The binder covers a patch of the ribosome maturation factor RimM, from Pseudomonadota, where strands expose a group of hydrophobic side chains beside a glutamate. Flanking them are a loop of mostly small and polar residues and a C-terminal tail with two tryptophans. The structures here are computed, and every verdict on binding comes from a prediction of the interface, not from a measurement.

Target sequence: MPQPEDAWTVLGRISGVYGVRGWVKVFSFTQSREGILDYPLWHLGSVRRPVRVLEGRLQAGGIVAHLEGIDDRDTAAALVGQDITVPVSALPALPDGEFYWFQLQGLAVVNLDDERLGTVAGLLETGANDVLVVHDAQGTEILIPWDAHAAAGVDLEQGRITVDWQRDW

Starting minibinder, 83 residues: NYEREFVREFLRVLEEAVRAAERGDEETFRRKREELRELFERYGKKSRRARFIYQFYPDIDINELEFLRAFLRMVRRMWRRLQ

Here is the predicted structure of the unmutated complex.
Amino acid sequence: MPQPEDAWTVLGRISGVYGVRGWVKVFSFTQSREGILDYPLWHLGSVRRPVRVLEGRLQAGGIVAHLEGIDDRDTAAALVGQDITVPVSALPALPDGEFYWFQLQGLAVVNLDDERLGTVAGLLETGANDVLVVHDAQGTEILIPWDAHAAAGVDLEQGRITVDWQRDW
Amino acid sequence: NYEREFVREFLRVLEEAVRAAERGDEETFRRKREELRELFERYGKKSRRARFIYQFYPDIDINELEFLRAFLRMVRRMWRRLQ
């Protein structure tokens, strides 16, 4: 039987820089956040450049990793936004209430008054809280605390997230 | 008036905090973070924007530069809309 020509899947994304010594923040789609660290070789960006993970850990607010050759903040910043892929071999199903990032990107964001705020553009993991990044129709960033205000409102069937957020800002 | 007063003062201190984070200046960042906390205390009963922005205070951390920059952009937009 023919194999699919595209045999890669996205497990996460370089979501930011961490500190000043070249570490990166990683947004992980895996069921256990640190499960992405079970892959010592990541493939970054559209060209799937192989990069070895030298060290990684779960800490308050998310995954941080030190990648081979990435040793200062400017070099780490160049990686922000790149997807982390691995071969597609069995991507496990996630437990209820857990989501891969690709499932969240592009969802409509509405508030409790059913007013549309925008579209999911990203998630910023911090030491205390995750922060949902939403782009309105003008492309303006709206930041929403994820854990307290957004995570429970995800509805993949309707393609939206309902958030506890007031519009008039 | 308290909304504008809060946002003006908060933005001034936040800009200094972000600059300190960008250069890795931990001592300055800690002092500015404490000044931000004091602004939340001063304006928390008077300004809806202060109460709203306070929800992000735990995320104000020298190691969270991408958040700090996004947060600064948000506060700058808030200030422009109050002009």

The binder meets the target with its third and fourth helices and the loop between them. Binder residues F56, F67, A70 and M74 cover the strands around target V131, L143 and P145, while binder F52 and M78 lie against the tryptophans. Each design is one binder mutation, made on the best design so far and compared with it.

What does F71L do in helix 4?

Result: Predicted affinity falls. Phenylalanine and leucine both only graze target L143, but elsewhere binder D59 loses its packing on target T126 and its hydrogen bonds to T126 and the N129 backbone. The ring may help hold the binder in the shape that reaches this target loop. The starting design stays in place.

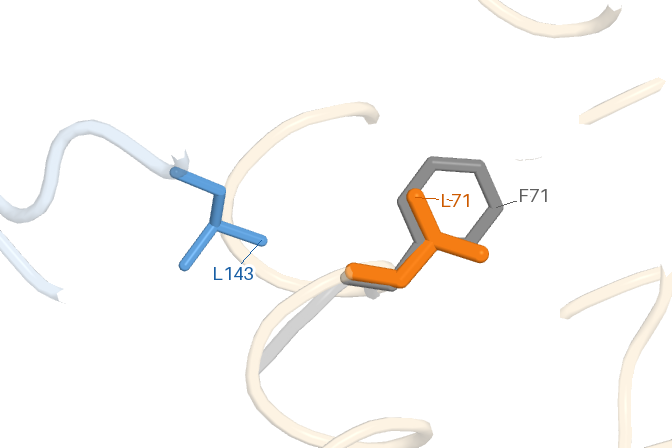
F71L beside target L143, with the old side chain in gray, the new one in orange and the target in blue. Here and below, any dashes link polar atoms that lie close in one sampled model; the text follows the consensus of the predictions, so the two can differ.

What happens with D59N in helix 3?

Result: The modelled interface improves. Like aspartate, asparagine hydrogen bonds to target T126 and the backbone of N129, although the packing on T126 drops away. No added contact explains the gain; a neutral amide may simply cost less than a carboxylate to draw out of water and set against this loop. This becomes the best design so far, and D59N is carried forward.

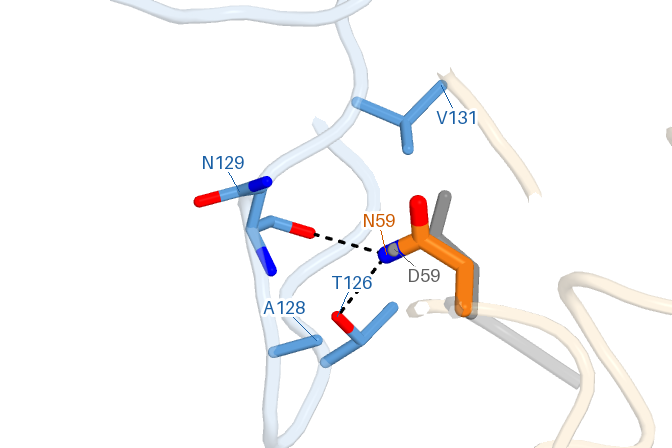
D59N with target T126, A128, N129 and V131.

How does R49Y in helix 3 fare?

Result: It scores below the D59N design. There, arginine rests against target W169, and tyrosine does the same, so the contacts leave the drop unexplained. Arginine's positive charge may suit the tryptophan ring and the neighboring target D168 better than a neutral side chain does.

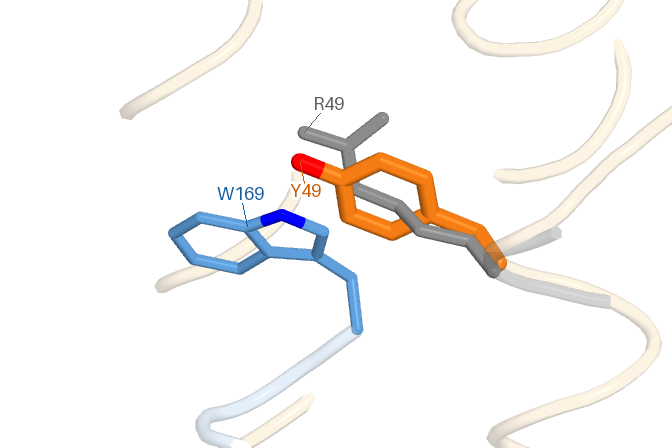
R49Y at target W169, with the earlier binder laid onto the new pose.

What is the effect of A70E in helix 4?

Result: Predicted affinity falls sharply. Alanine sets its methyl group against target L143, whereas the glutamate variant cannot be placed reliably on the target, so its contacts are unknown. A longer, charged side chain probably fits badly where the helix lies close to a leucine.

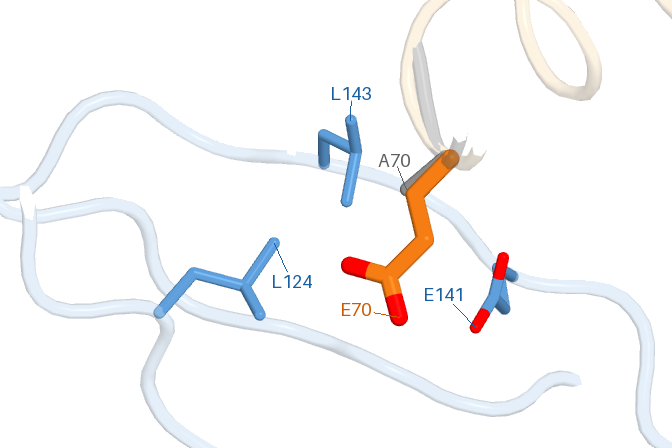
A70E laid onto the earlier design's pose, near target L124, E141 and L143.

And A70G, at the same position?

Result: This design scores far below the best so far. Glycine removes the methyl group that touches target L143, and the prediction settles on no trustworthy binding position. Glycine also tends to loosen helices. Together with A70E, this suggests a need for a small, nonpolar residue that favors a helix.

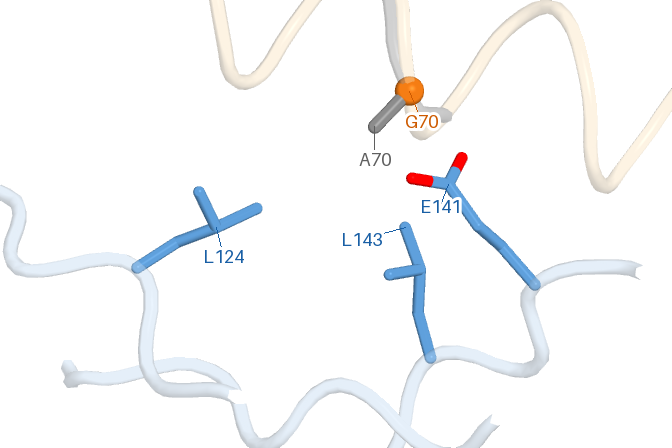
A70G superposed on the earlier design's pose, with target L124, E141 and L143.

What comes of R49V in helix 3?

Result: The modelled interface deteriorates markedly. Valine still touches target W169 as arginine does, so no lost partner accounts for it. Both valine and tyrosine give up the charge, but valine is also short and branched near the backbone, a poor shape for a helix, which may explain its larger penalty.

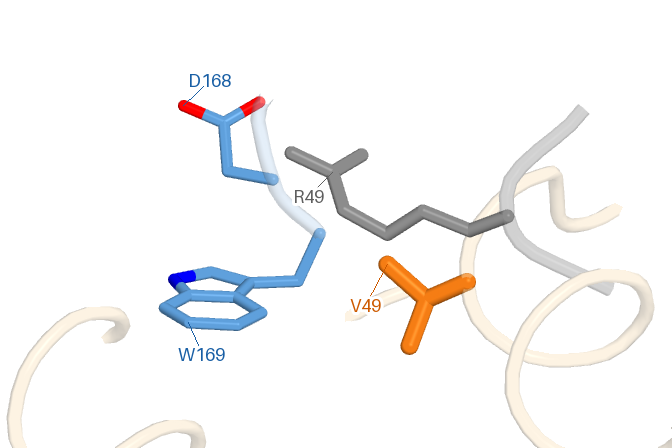
R49V next to target D168 and W169.

How does the design respond to Q55D in helix 3?

Result: The mutation is computed to be unfavorable. In the best design so far, glutamine only brushes target P145. Aspartate packs against it and hydrogen bonds to target H149. Binder F52 also gains contact with H149, and binder R49 and R81 hydrogen bond to the target backbone at D168 and W169, respectively. These gains do not explain the outcome, though the cost of partly burying a charge beside proline might.

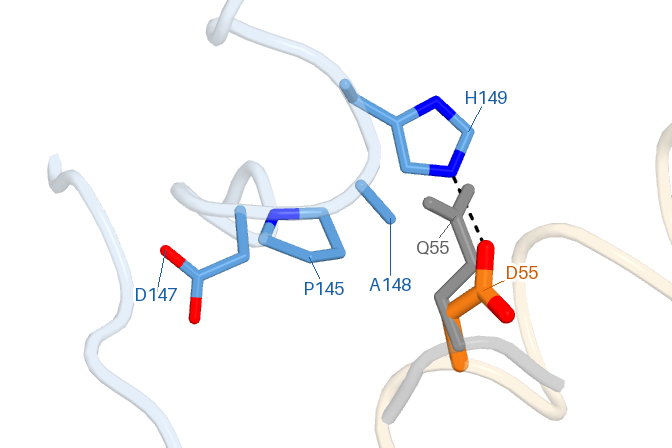
Q55D among target P145, D147, A148 and H149.

What does the charge reversal R81D do near the end of helix 4?

Result: Predicted affinity falls. Arginine lightly touches target R167, D168 and W169, while aspartate keeps no consistent contact with the target. The shorter side chain probably cannot reach the tail, and its negative charge may be unwelcome near target D168.

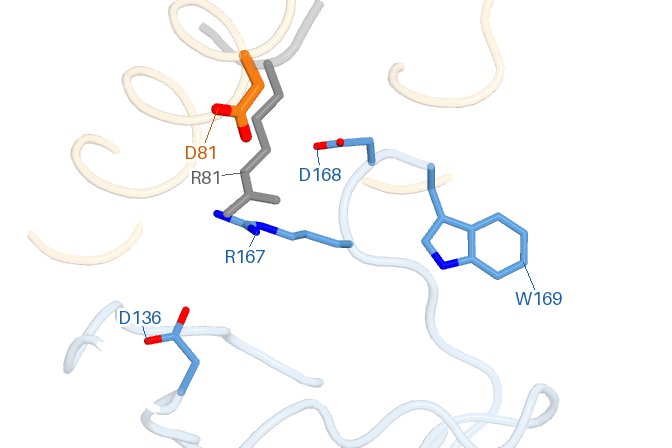
R81D with target D136, R167, D168 and W169.

What follows from F56V in helix 3?

Result: It is computed to be strongly unfavorable. Phenylalanine lies across target L143 and P145, in the hydrophobic middle of the site, and with valine no dependable arrangement of the complex emerges. Being nonpolar is apparently not enough here: the reach and broad face of the ring are probably needed to cover the strand.

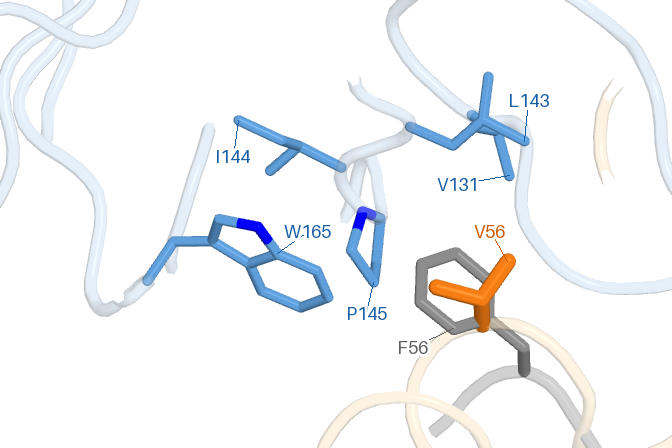
F56V facing target V131, L143, I144, P145 and W165.

How does F71R in helix 4 turn out?

Result: The design scores far below the best so far. Phenylalanine makes only marginal contact with target L143, yet with arginine the placement of the whole binder becomes uncertain. Such a large effect suggests that F71 supports the binder's own hydrophobic packing, where a charge would be disruptive.

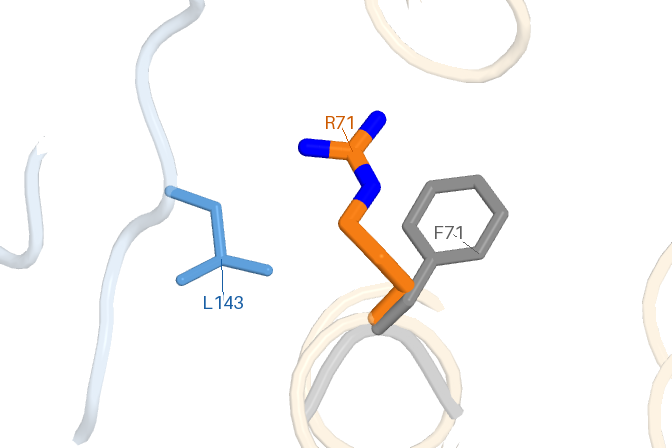
F71R near target L143, with the variant laid onto the earlier design's pose.

What about F71Y?

Result: The modelled interface deteriorates. Tyrosine skims target L143 just as phenylalanine does, and binder R81 gains a hydrogen bond to the backbone of target W169, so the contacts offer no clear cause. If the ring sits in a snug, nonpolar space, the added hydroxyl may lack room or a partner.

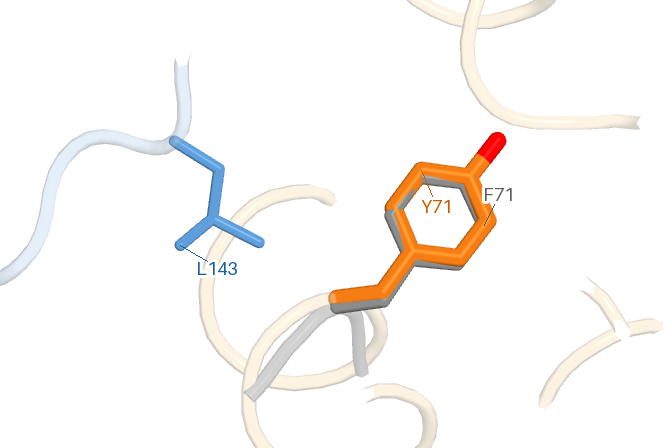
F71Y alongside target L143.

What changes with F67I in helix 4?

Result: Predicted affinity falls. Phenylalanine reaches target V131, whereas isoleucine lies against target L124 and T126. Binder F52 picks up target I144, and binder R81 hydrogen bonds to the backbone of target W169, but these do not make up the difference. The ring's reach to V131 seems more valuable than the contacts that replace it.

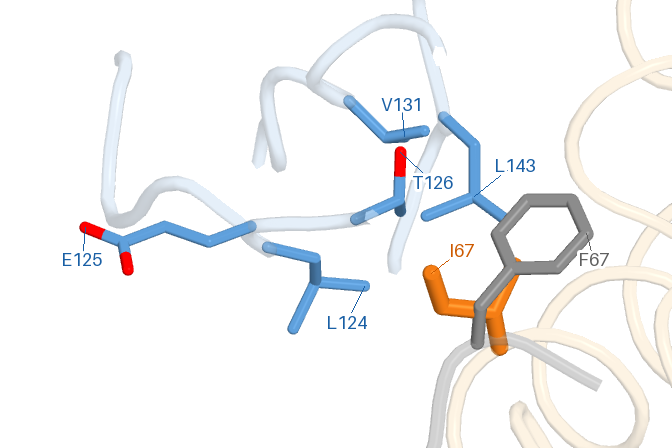
F67I with target L124, E125, T126, V131 and L143.

Where does M74W in helix 4 leave the design?

Result: It scores below the best so far. Tryptophan keeps methionine's contact with target L143 and adds target W165, while binder R49 gains a hydrogen bond to the backbone of target D168. However, binder A70 no longer touches L143. The bulky ring may prop the helix away from the strand, where flexible methionine lets it settle.

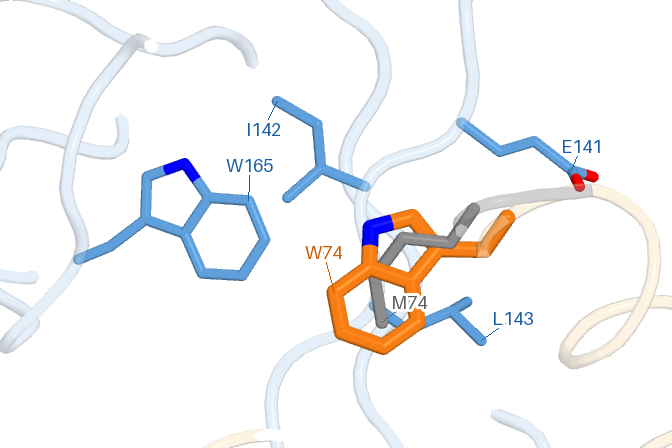
M74W against target E141, I142, L143 and W165.

What does F71Q do in helix 4?

Result: Predicted affinity falls steeply. The light touch of phenylalanine on target L143 gives way to a complex too uncertain to read. At this position leucine and tyrosine cost less than arginine and glutamine, which fits a hydrophobic, structural role that phenylalanine fills best among those tried.

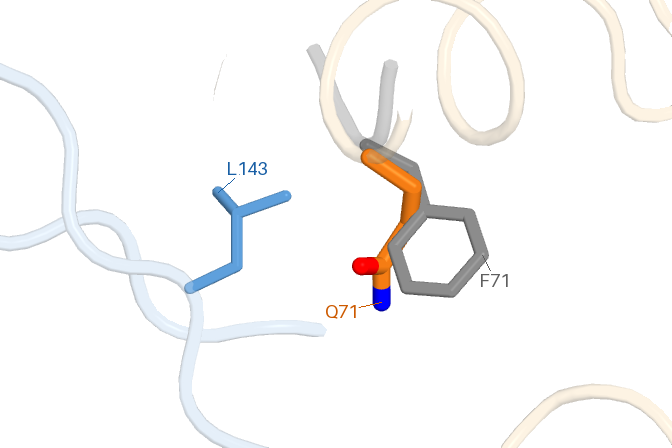
F71Q close to target L143.

How does R48A in helix 3 compare?

Result: The mutation is computed to be unfavorable. Arginine and alanine each make only glancing contact with target W169, so direct contacts say little about why. The positive charge may contribute a longer-range attraction to target D168.

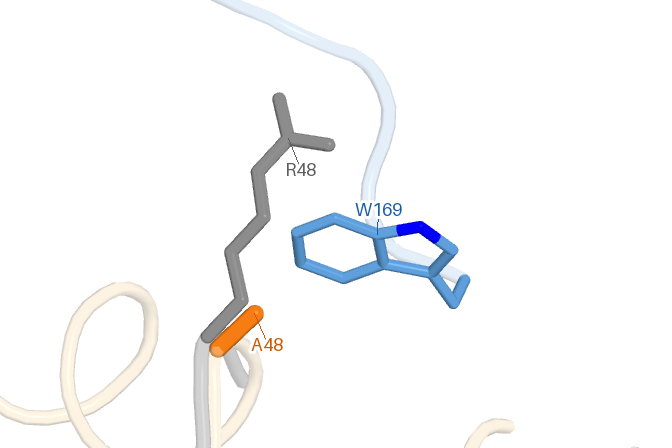
R48A by target W169, with the earlier binder superposed on the new pose.

And R48L, at that same site?

Result: This design scores below the best so far. Leucine packs against target W169 more fully than arginine does, and binder R81 gains a hydrogen bond to that tryptophan's backbone. Since both a small and a larger nonpolar residue lose ground, charge may matter more here than added packing.

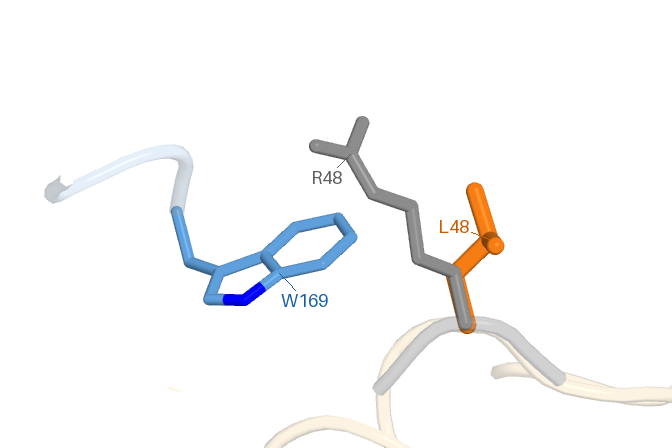
R48L and target W169, with the earlier binder laid onto the new pose.

What happens with E64Y, in the loop between helices 3 and 4?

Result: Predicted affinity rises. Glutamate touches target T126 and hydrogen bonds to the backbone of G127. Tyrosine gives up that bond and lies along target E125, T126 and G127. Nearby, binder N59 gains packing on T126 and a backbone-to-backbone hydrogen bond with G127, and binder D61 also meets G127. A flat ring plausibly suits the exposed backbone around a glycine, and removing a negative charge near target E125 may help the loops draw together. E64Y is kept.

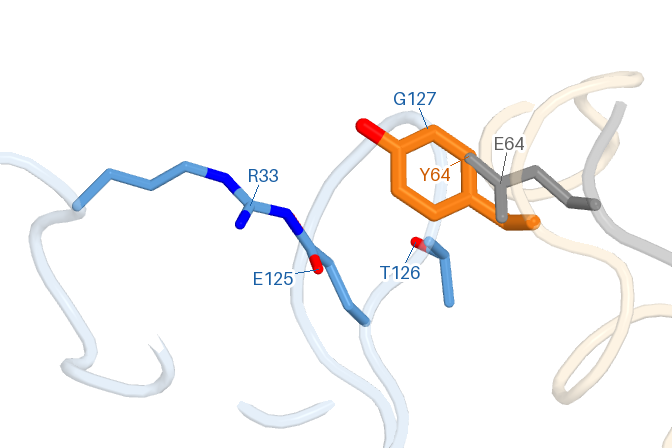
E64Y with target R33, E125, T126 and G127.

The best design overall combines D59N and E64Y. It scores far above the starting design, and its interface is predicted with confidence.

Final sequence: NYEREFVREFLRVLEEAVRAAERGDEETFRRKREELRELFERYGKKSRRARFIYQFYPNIDINYLEFLRAFLRMVRRMWRRLQ

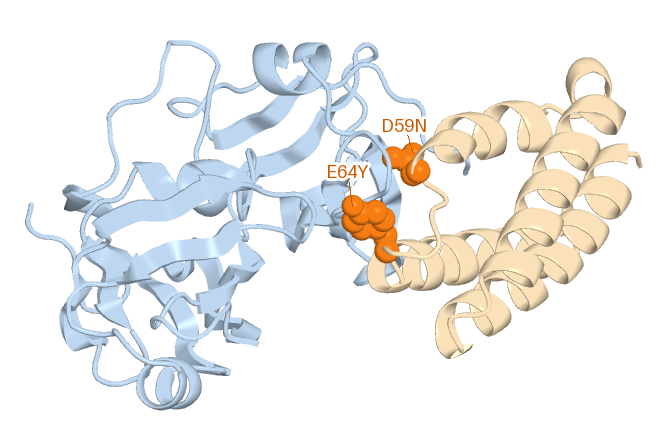
The whole final complex, with the target in pale blue, the binder in pale orange and the side chains changed by D59N and E64Y as orange spheres.

What does this target want from a binder?

Over the target's V131, L143 and P145, the predictions favor a closely fitted hydrophobic face: phenylalanines at binder positions 56 and 67, a small alanine at 70 and a flexible methionine at 74. Phenylalanine is also preferred at 71, probably as internal support. At the edge of this face, binder R73 and R77 form salt bridges with target E141, though no mutation tests them.

Along the target loop from E125 to N129, the predictions favor neutral side chains over the two acids replaced: a hydrogen-bonding amide at binder position 59 and an aromatic ring at 64. Near the target's D168 and W169, they favor arginine at binder positions 48, 49 and 81 over every replacement tried, even though R81 also sits near the like charge of target R167. Binder Q55, preferred to aspartate, joins the untested F52 and M78 in covering the tail's tryptophans.

The predictions argue against acids at binder positions 55, 70 and 81, glycine at 70, strongly polar residues at 71, smaller branched side chains at 56 and 67, and tryptophan's bulk at 74. Extra contacts alone are a poor guide, since several designs gain them while their predicted affinity falls.